# Recognition of VapI by a helical minibinder

A lone tyrosine sat among the leucines, isoleucines and charged side chains of a largely helical site on VapI, a plasmid maintenance antidote protein from Marinobacterium with an XRE-type helix-turn-helix domain. Across this site lay a 64-residue minibinder, two helices joined by a loop.

Target sequence: MNYSERLIDAMKEAQELPSDYKAAQLLGITRQMVSNIRAGRRNLSPEQTLKAAKLAGIDPGIALLRRYQETIDDLETRHEISKIEEEIQELRTVS

Starting binder: MTAAEAKELVEIAKASDKLQEIYDELEEIFERAEEDGDEEVREALRTVLKAVRRALRRLRRRLQ

In silico complex, binder last:
Amino acid sequence: MNYSERLIDAMKEAQELPSDYKAAQLLGITRQMVSNIRAGRRNLSPEQTLKAAKLAGIDPGIALLRRYQETIDDLETRHEISKIEEEIQELRTVS
Amino acid sequence: MTAAEAKELVEIAKASDKLQEIYDELEEIFERAEEDGDEEVREALRTVLKAVRRALRRLRRRLQ
Repeated sequence: MNYSERLIDAMKEAQELPSDYKAAQLLGITRQMVSNIRAGRRNLSPEQTLKAAKLAGIDPGIALLRRYQETIDDLETRHEISKIEEEIQELRTVS
Repeated sequence: MTAAEAKELVEIAKASDKLQEIYDELEEIFERAEEDGDEEVREALRTVLKAVRRALRRLRRRLQ
């Protein structure tokens, strides 16, 4: 399951949406686009990822990092993105 | 330089290039969030951009 599909599920739960059609309306994308995402053929754009994250109650910055992680093949870049995510999550906690 | 060291430098350079691409795209989105007055997105992107810049500095030092 790709991260874009996880975001759609999370926003549907947080907003208590009855269907993918309603999720598509809120994101400003088509039903076909949602179907493509669930099939693993497409991902949300970075801007659509931000919108879905806000609706899901997920930090927009974290959601973007996870979305970019899915497009990256090399271990060094993936490692750096994971470190960035950890840094941002540390900023969130008071400790 | 050994073959393992050269391979590591290639991987670091690839990571630097990829993070720069991500930085440039995020900066465009940040500018749009500023124009739209979306404060939550703007602040989240500012935080991410700073962190990506730090990562780019780390990678580029390793190439020096």

All structures and binding effects described here were predicted by computation, not measured. Each trial made substitutions in the baseline, the best binder so far, and was compared with it.

## The loop region and the flanking helices

Trial 1 made E40R early in the binder's second helix, where Glu40 rested against target Lys54 and Pro60. The calculation was indifferent, and the baseline stayed. Arg40 held no lasting contact, suggesting that the glutamate's packing had contributed little.

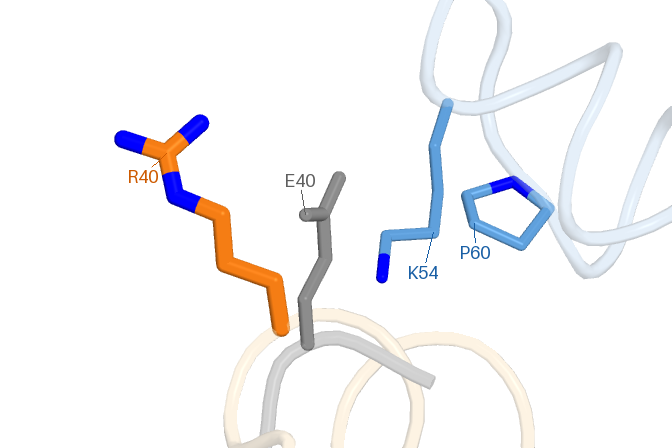
E40R beside target Lys54 and Pro60, with the old side chain gray, the new one orange and target residues blue. Dashes in these pictures mark polar contacts in a single prediction; only those that persist from model to model count as bonds in the text.

Trial 2 combined E25D, A44M, V52A and A55Y. Binder Glu25 had hydrogen-bonded to the site's tyrosine, Tyr68, while Ala44 touched target Pro60, and Val52 and Ala55 met target Ile84. The set was strongly disfavored by the calculation. Asp25 lacked the hydrogen bond, Ala52 scarcely reached Ile84, and Tyr55 lay against target Lys83 and Ile84, bonding to Glu87. Disturbed packing around Ile84 was one possible cause.

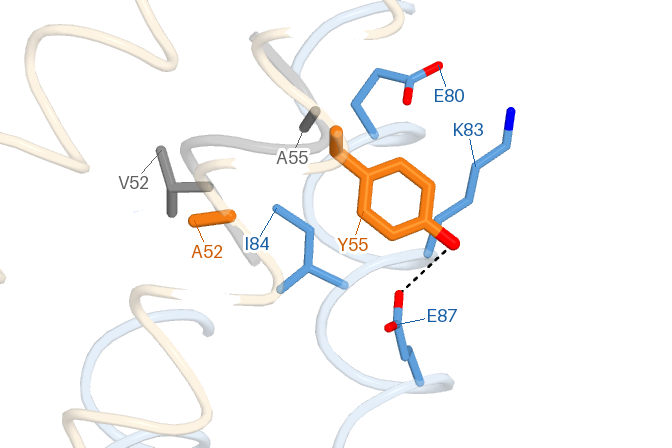
A55Y and V52A with target Glu80, Lys83, Ile84 and Glu87.

Trial 3 introduced I12A, E25L, D38S and L59Q. The old side chains had, respectively, grazed target Glu76, bonded to Tyr68, formed a salt bridge with Lys54 and leaned on Glu80. The calculation disfavored the combination. Gln59 gained a hydrogen bond to Glu80, but the Lys54 bridge disappeared, and binder positions 22, 25 and 26 loosened their hold on Tyr68. Those losses probably outweighed the gain.

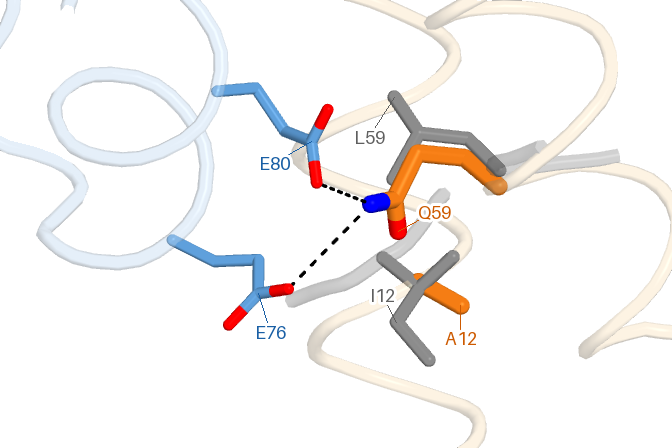
L59Q and I12A with target Glu76 and Glu80.

## The target's acidic helix

In trial 4, R54K replaced a binder arginine paired with target Glu87. Neither version was preferred. Lys54 only brushed the glutamate, so this salt bridge appeared dispensable, as ion pairs exposed to water often are.

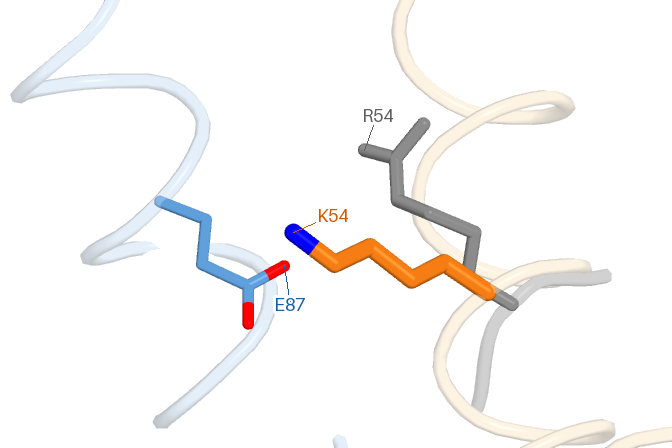
R54K with target Glu87.

Trial 5 made L19Q, A44P, R54H and L59V. Binder Leu19 had nestled among target Thr77, Glu80 and Ile81; the others had met Pro60, Glu87 and Glu80, respectively. This design was heavily disfavored. Gln19 hydrogen-bonded to Thr77 but gave up its other neighbors, and the remaining new residues made faint contact or none. Lost nonpolar packing and a proline within a helix were both plausible causes.

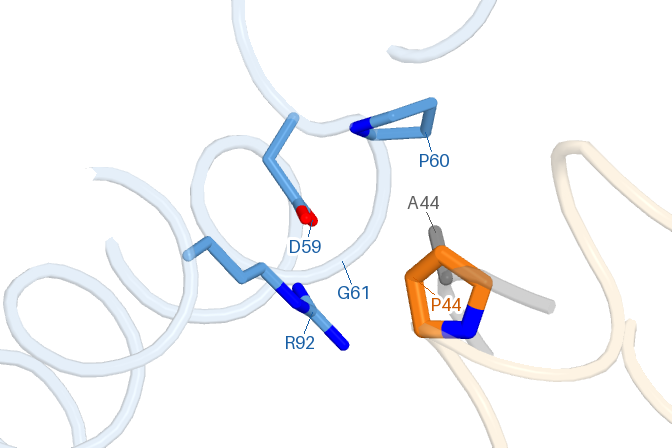
A44P with target Asp59, Pro60, Gly61 and Arg92.

Trial 6 altered the binder's second helix with L45W, A55Y, R58D and R62K. Leu45 had skimmed target Leu64 and Ala55 had touched Ile84, while Arg58 paired with target Glu80 and Glu87, and Arg62 with Glu76. The calculation disfavored these substitutions by a wide margin. The binder shifted, with Trp45 against Leu64, Tyr55 bonded to Glu80, and positions 58 and 62 disengaged. Added bulk and reduced positive charge may together have displaced it.

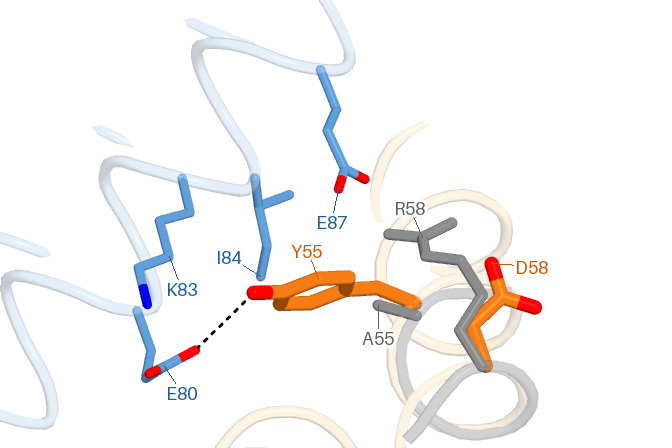
A55Y and R58D with target Glu80, Lys83, Ile84 and Glu87, the old binder superimposed on the new pose.

Trial 7 joined E25Q, D38T, E40K and L59F. Binder Glu25 had engaged target Tyr68, Asp38 and Glu40 had met target Lys54, and Leu59 had touched target Glu80. The result was strongly disfavored. Gln25 preserved the hydrogen bond and Phe59 covered target Glu76 and Glu80, but Thr38 lost the salt bridge and Lys40 found no stable partner. Removing neighboring acids and adding a lysine near Lys54 may have spoiled the local charge match.

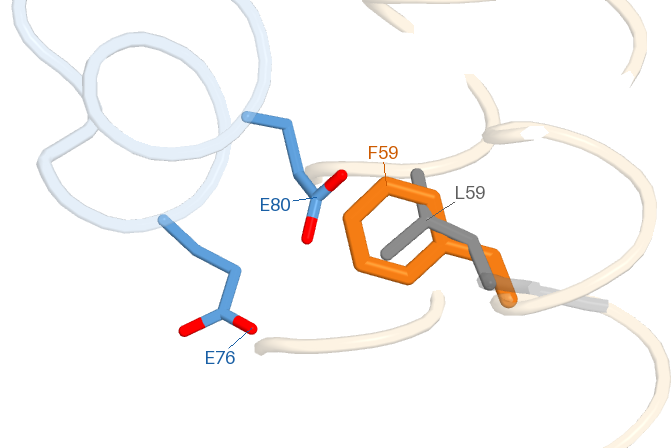
L59F with target Glu76 and Glu80.

Trial 8 made R58Q alone, removing a binder arginine that bridged target Glu80 and Glu87 but also approached the positive Lys83. The calculation registered little difference. Gln58 made no persistent contact; perhaps the arginine's attraction and repulsion had roughly cancelled.

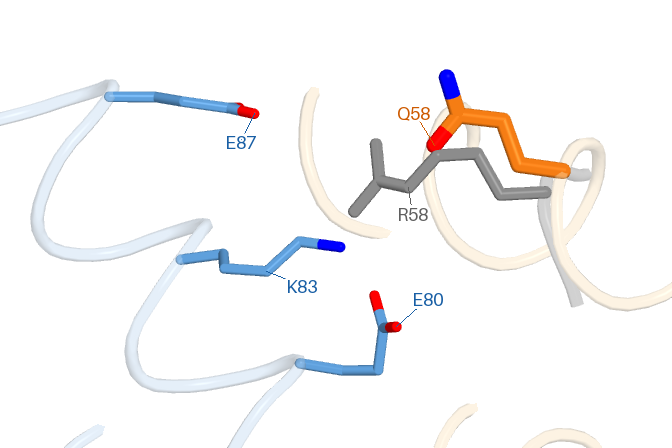
R58Q with target Glu80, Lys83 and Glu87.

Trial 9 applied L59F by itself, where the binder's leucine lay on target Glu80. It came out level with the baseline. The ring added contact with target Glu76, while some packing on Thr77 and Ile84 was lost elsewhere. This substitution alone therefore did not account for trial 7.

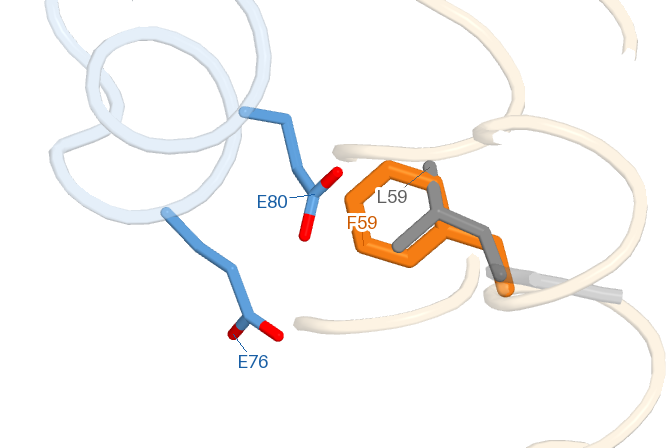
L59F with target Glu76 and Glu80.

Trial 10 changed the same leucine beside target Glu80 through L59E. Again the calculation had no clear preference. Glu59 lay against target Glu76 and Glu80 despite sharing their charge. Tolerance of both an aromatic ring and an acid suggested an undemanding position.

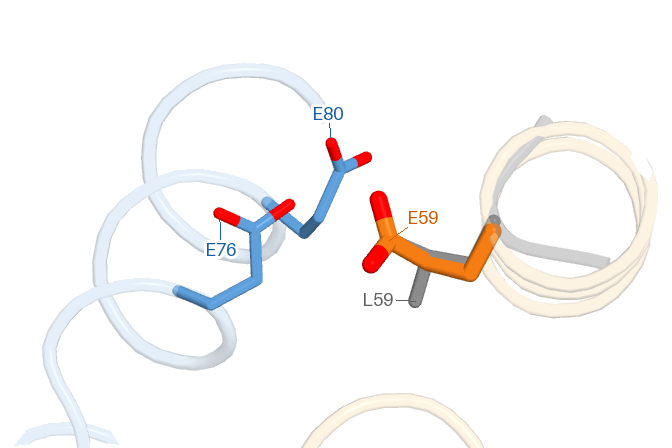
L59E with target Glu76 and Glu80.

## The tyrosine and its nonpolar neighbors

Trial 11, still built on the starting binder, made L26Q at a leucine resting on target Tyr68. It was disfavored by the calculation. Gln26 still touched the ring, so the contacts alone did not explain the result. A polar amide may have paid a price for shedding water in these nonpolar surroundings.

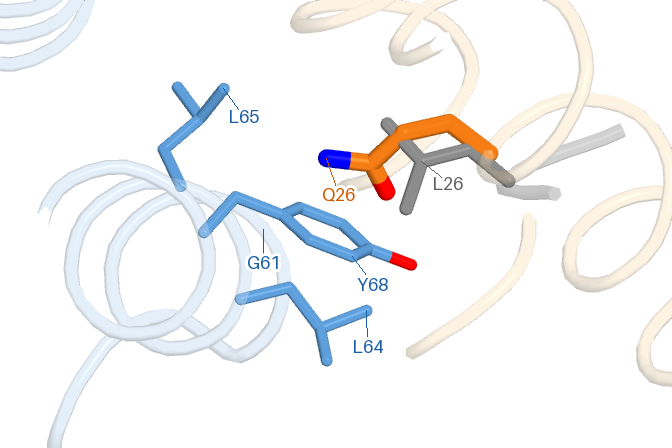
L26Q with target Gly61, Leu64, Leu65 and Tyr68.

In trial 12, V48L lengthened a side chain in the binder's second helix that touched target Gly61 and Ile88. The calculation favored it, and it became the baseline. Leu48 kept Ile88 and reached target Leu64 and Leu65. Fuller coverage of this hydrophobic patch probably outweighed the packing lost by binder Glu40 and Thr47.

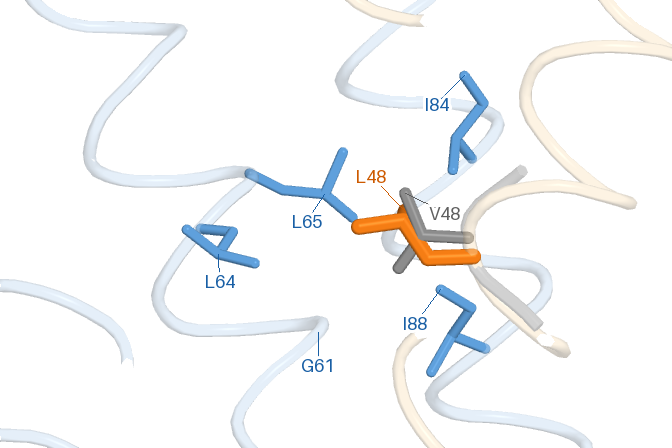
V48L with target Gly61, Leu64, Leu65, Ile84 and Ile88.

Trial 13 added E25L, V52I, A55K and R62Y to that baseline. Binder Glu25 had bonded to target Tyr68, Val52 and Ala55 had touched target Ile84, and Arg62 had paired with target Glu76. The group was sharply disfavored. Ile52 retained its contact, and Lys55 formed a salt bridge with target Glu80 but approached Lys83. The Tyr68 hydrogen bond and Glu76 bridge vanished, and binder Leu19 lost packing. Any of these disturbances could have contributed.

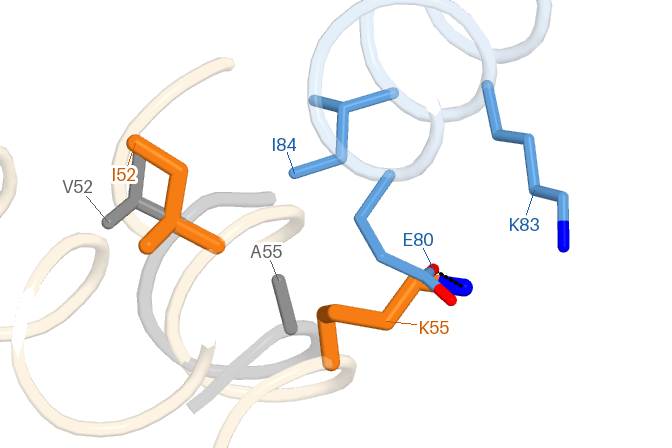
A55K and V52I with target Glu80, Lys83 and Ile84.

Trial 14 made L48M, replacing the binder leucine seated on target Leu64, Leu65 and Ile88. Methionine was disfavored, and leucine stayed. Met48 touched target Gly61, Leu65 and Ile88 but missed Leu64. Since valine, leucine and methionine are all nonpolar, shape probably decided the order: leucine reached farther than valine and had less flexibility to surrender than methionine.

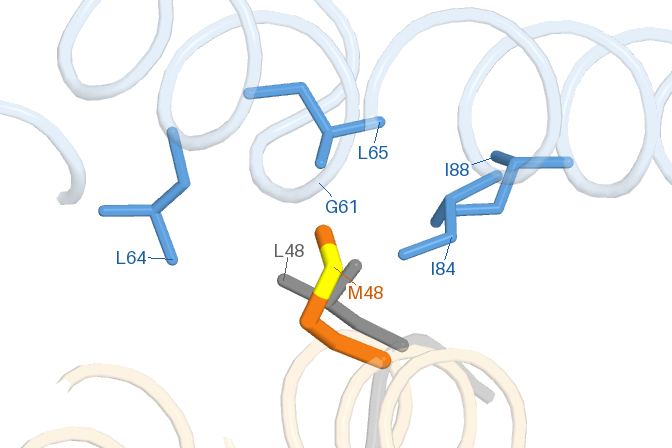
L48M with target Gly61, Leu64, Leu65, Ile84 and Ile88.

## Along the binder's two helices

Trial 15 combined E11R, L26V, I29L and A55T. Binder Glu11 had sat near the like-charged target Asp74, Leu26 on target Tyr68, Ile29 on target Pro46 and Glu47, and Ala55 on target Ile84. The set was favored by the calculation, and all four substitutions entered the baseline.

Arg11 now leaned on target Glu76, Leu29 met target Glu47 and Leu50, and Thr55 spanned target Glu80 and Ile84, although Val26 only grazed target Leu64 and Tyr68. Relief of charge repulsion and the new packing were reasonable explanations, but no substitution could be credited separately.

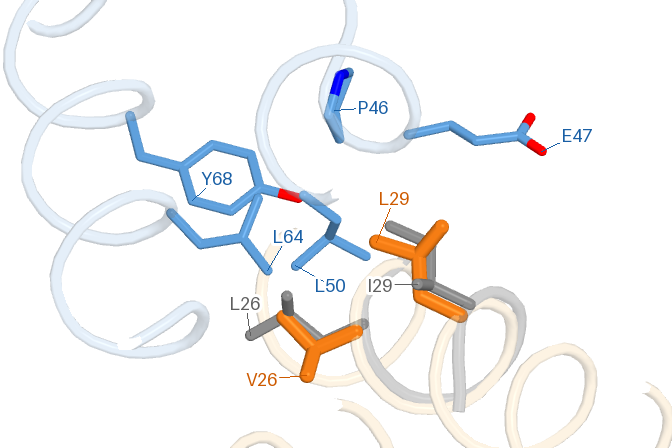
I29L and L26V with target Pro46, Glu47, Leu50, Leu64 and Tyr68.

Trial 16 made T55D at the binder threonine touching target Glu80 and Ile84. The calculation rated the two about equally, so threonine remained. Asp55 kept the packing, though it placed a negative charge beside Glu80, which lost its bridge to binder Arg58. Compactness may have mattered more than charge here.

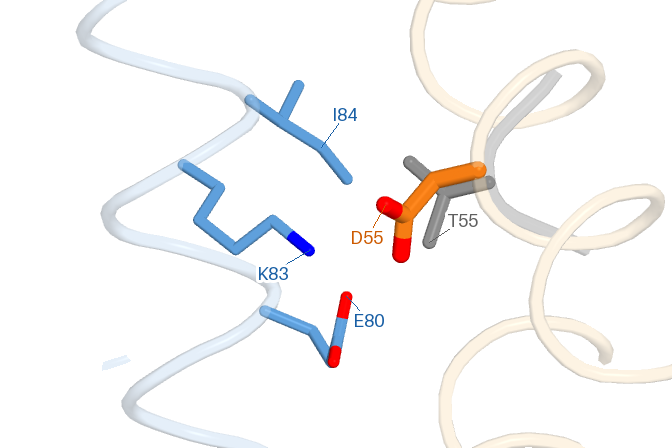
T55D with target Glu80, Lys83 and Ile84.

In trial 17, E25D shortened the binder glutamate that lay against target Tyr68 and hydrogen-bonded to it. The substitution was neither favored nor disfavored and was not retained. Asp25 kept the packing without the bond. The bond thus seemed unnecessary in this baseline, making E25D a less likely explanation for trial 2.

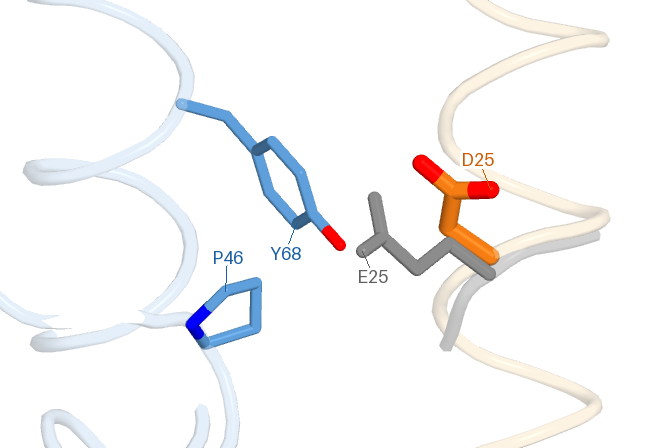
E25D with target Pro46 and Tyr68.

## The interface as a whole

The best design came from trial 15 and carried E11R, L26V, I29L, V48L and A55T. The calculation strongly favored it over the start and predicted its interface with confidence.

Final binder: MTAAEAKELVRIAKASDKLQEIYDEVEELFERAEEDGDEEVREALRTLLKAVRRTLRRLRRRLQ

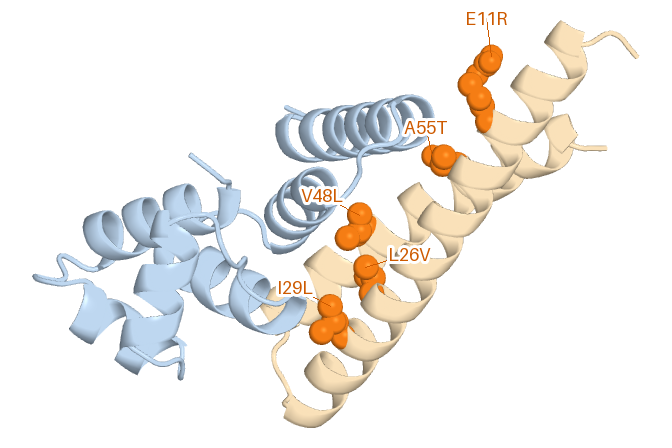
The final complex, with the target pale blue, the binder pale orange and the side chains that differ from the start as orange spheres.

The predictions favored well-fitted nonpolar side chains at the center of the site. The clearest case was leucine at binder position 48, facing the target patch around Gly61, Leu64, Leu65 and Ile88. Position 26, near target Tyr68, did better with leucine than glutamine and accepted valine within a favored set. That set also put leucine at position 29 against target Leu50, compact threonine at 55 against target Ile84, and arginine in place of an acid at 11, near target Asp74 and Glu76.

The best design kept binder Ile22 and Glu25 on target Tyr68, and binder Arg32 and Asp38 paired with target Glu47 and Lys54, though neither pairing was tested alone. Binder positions 25, 40, 54, 55, 58 and 59 tolerated the single substitutions tried, with no predicted gain.

The predictions argued directly against glutamine at binder position 26 and methionine at 48. More tentatively, because the evidence came from combinations, they argued against tyrosine or lysine at 55, leucine at 25, proline within the second helix, and removing both acids near target Lys54.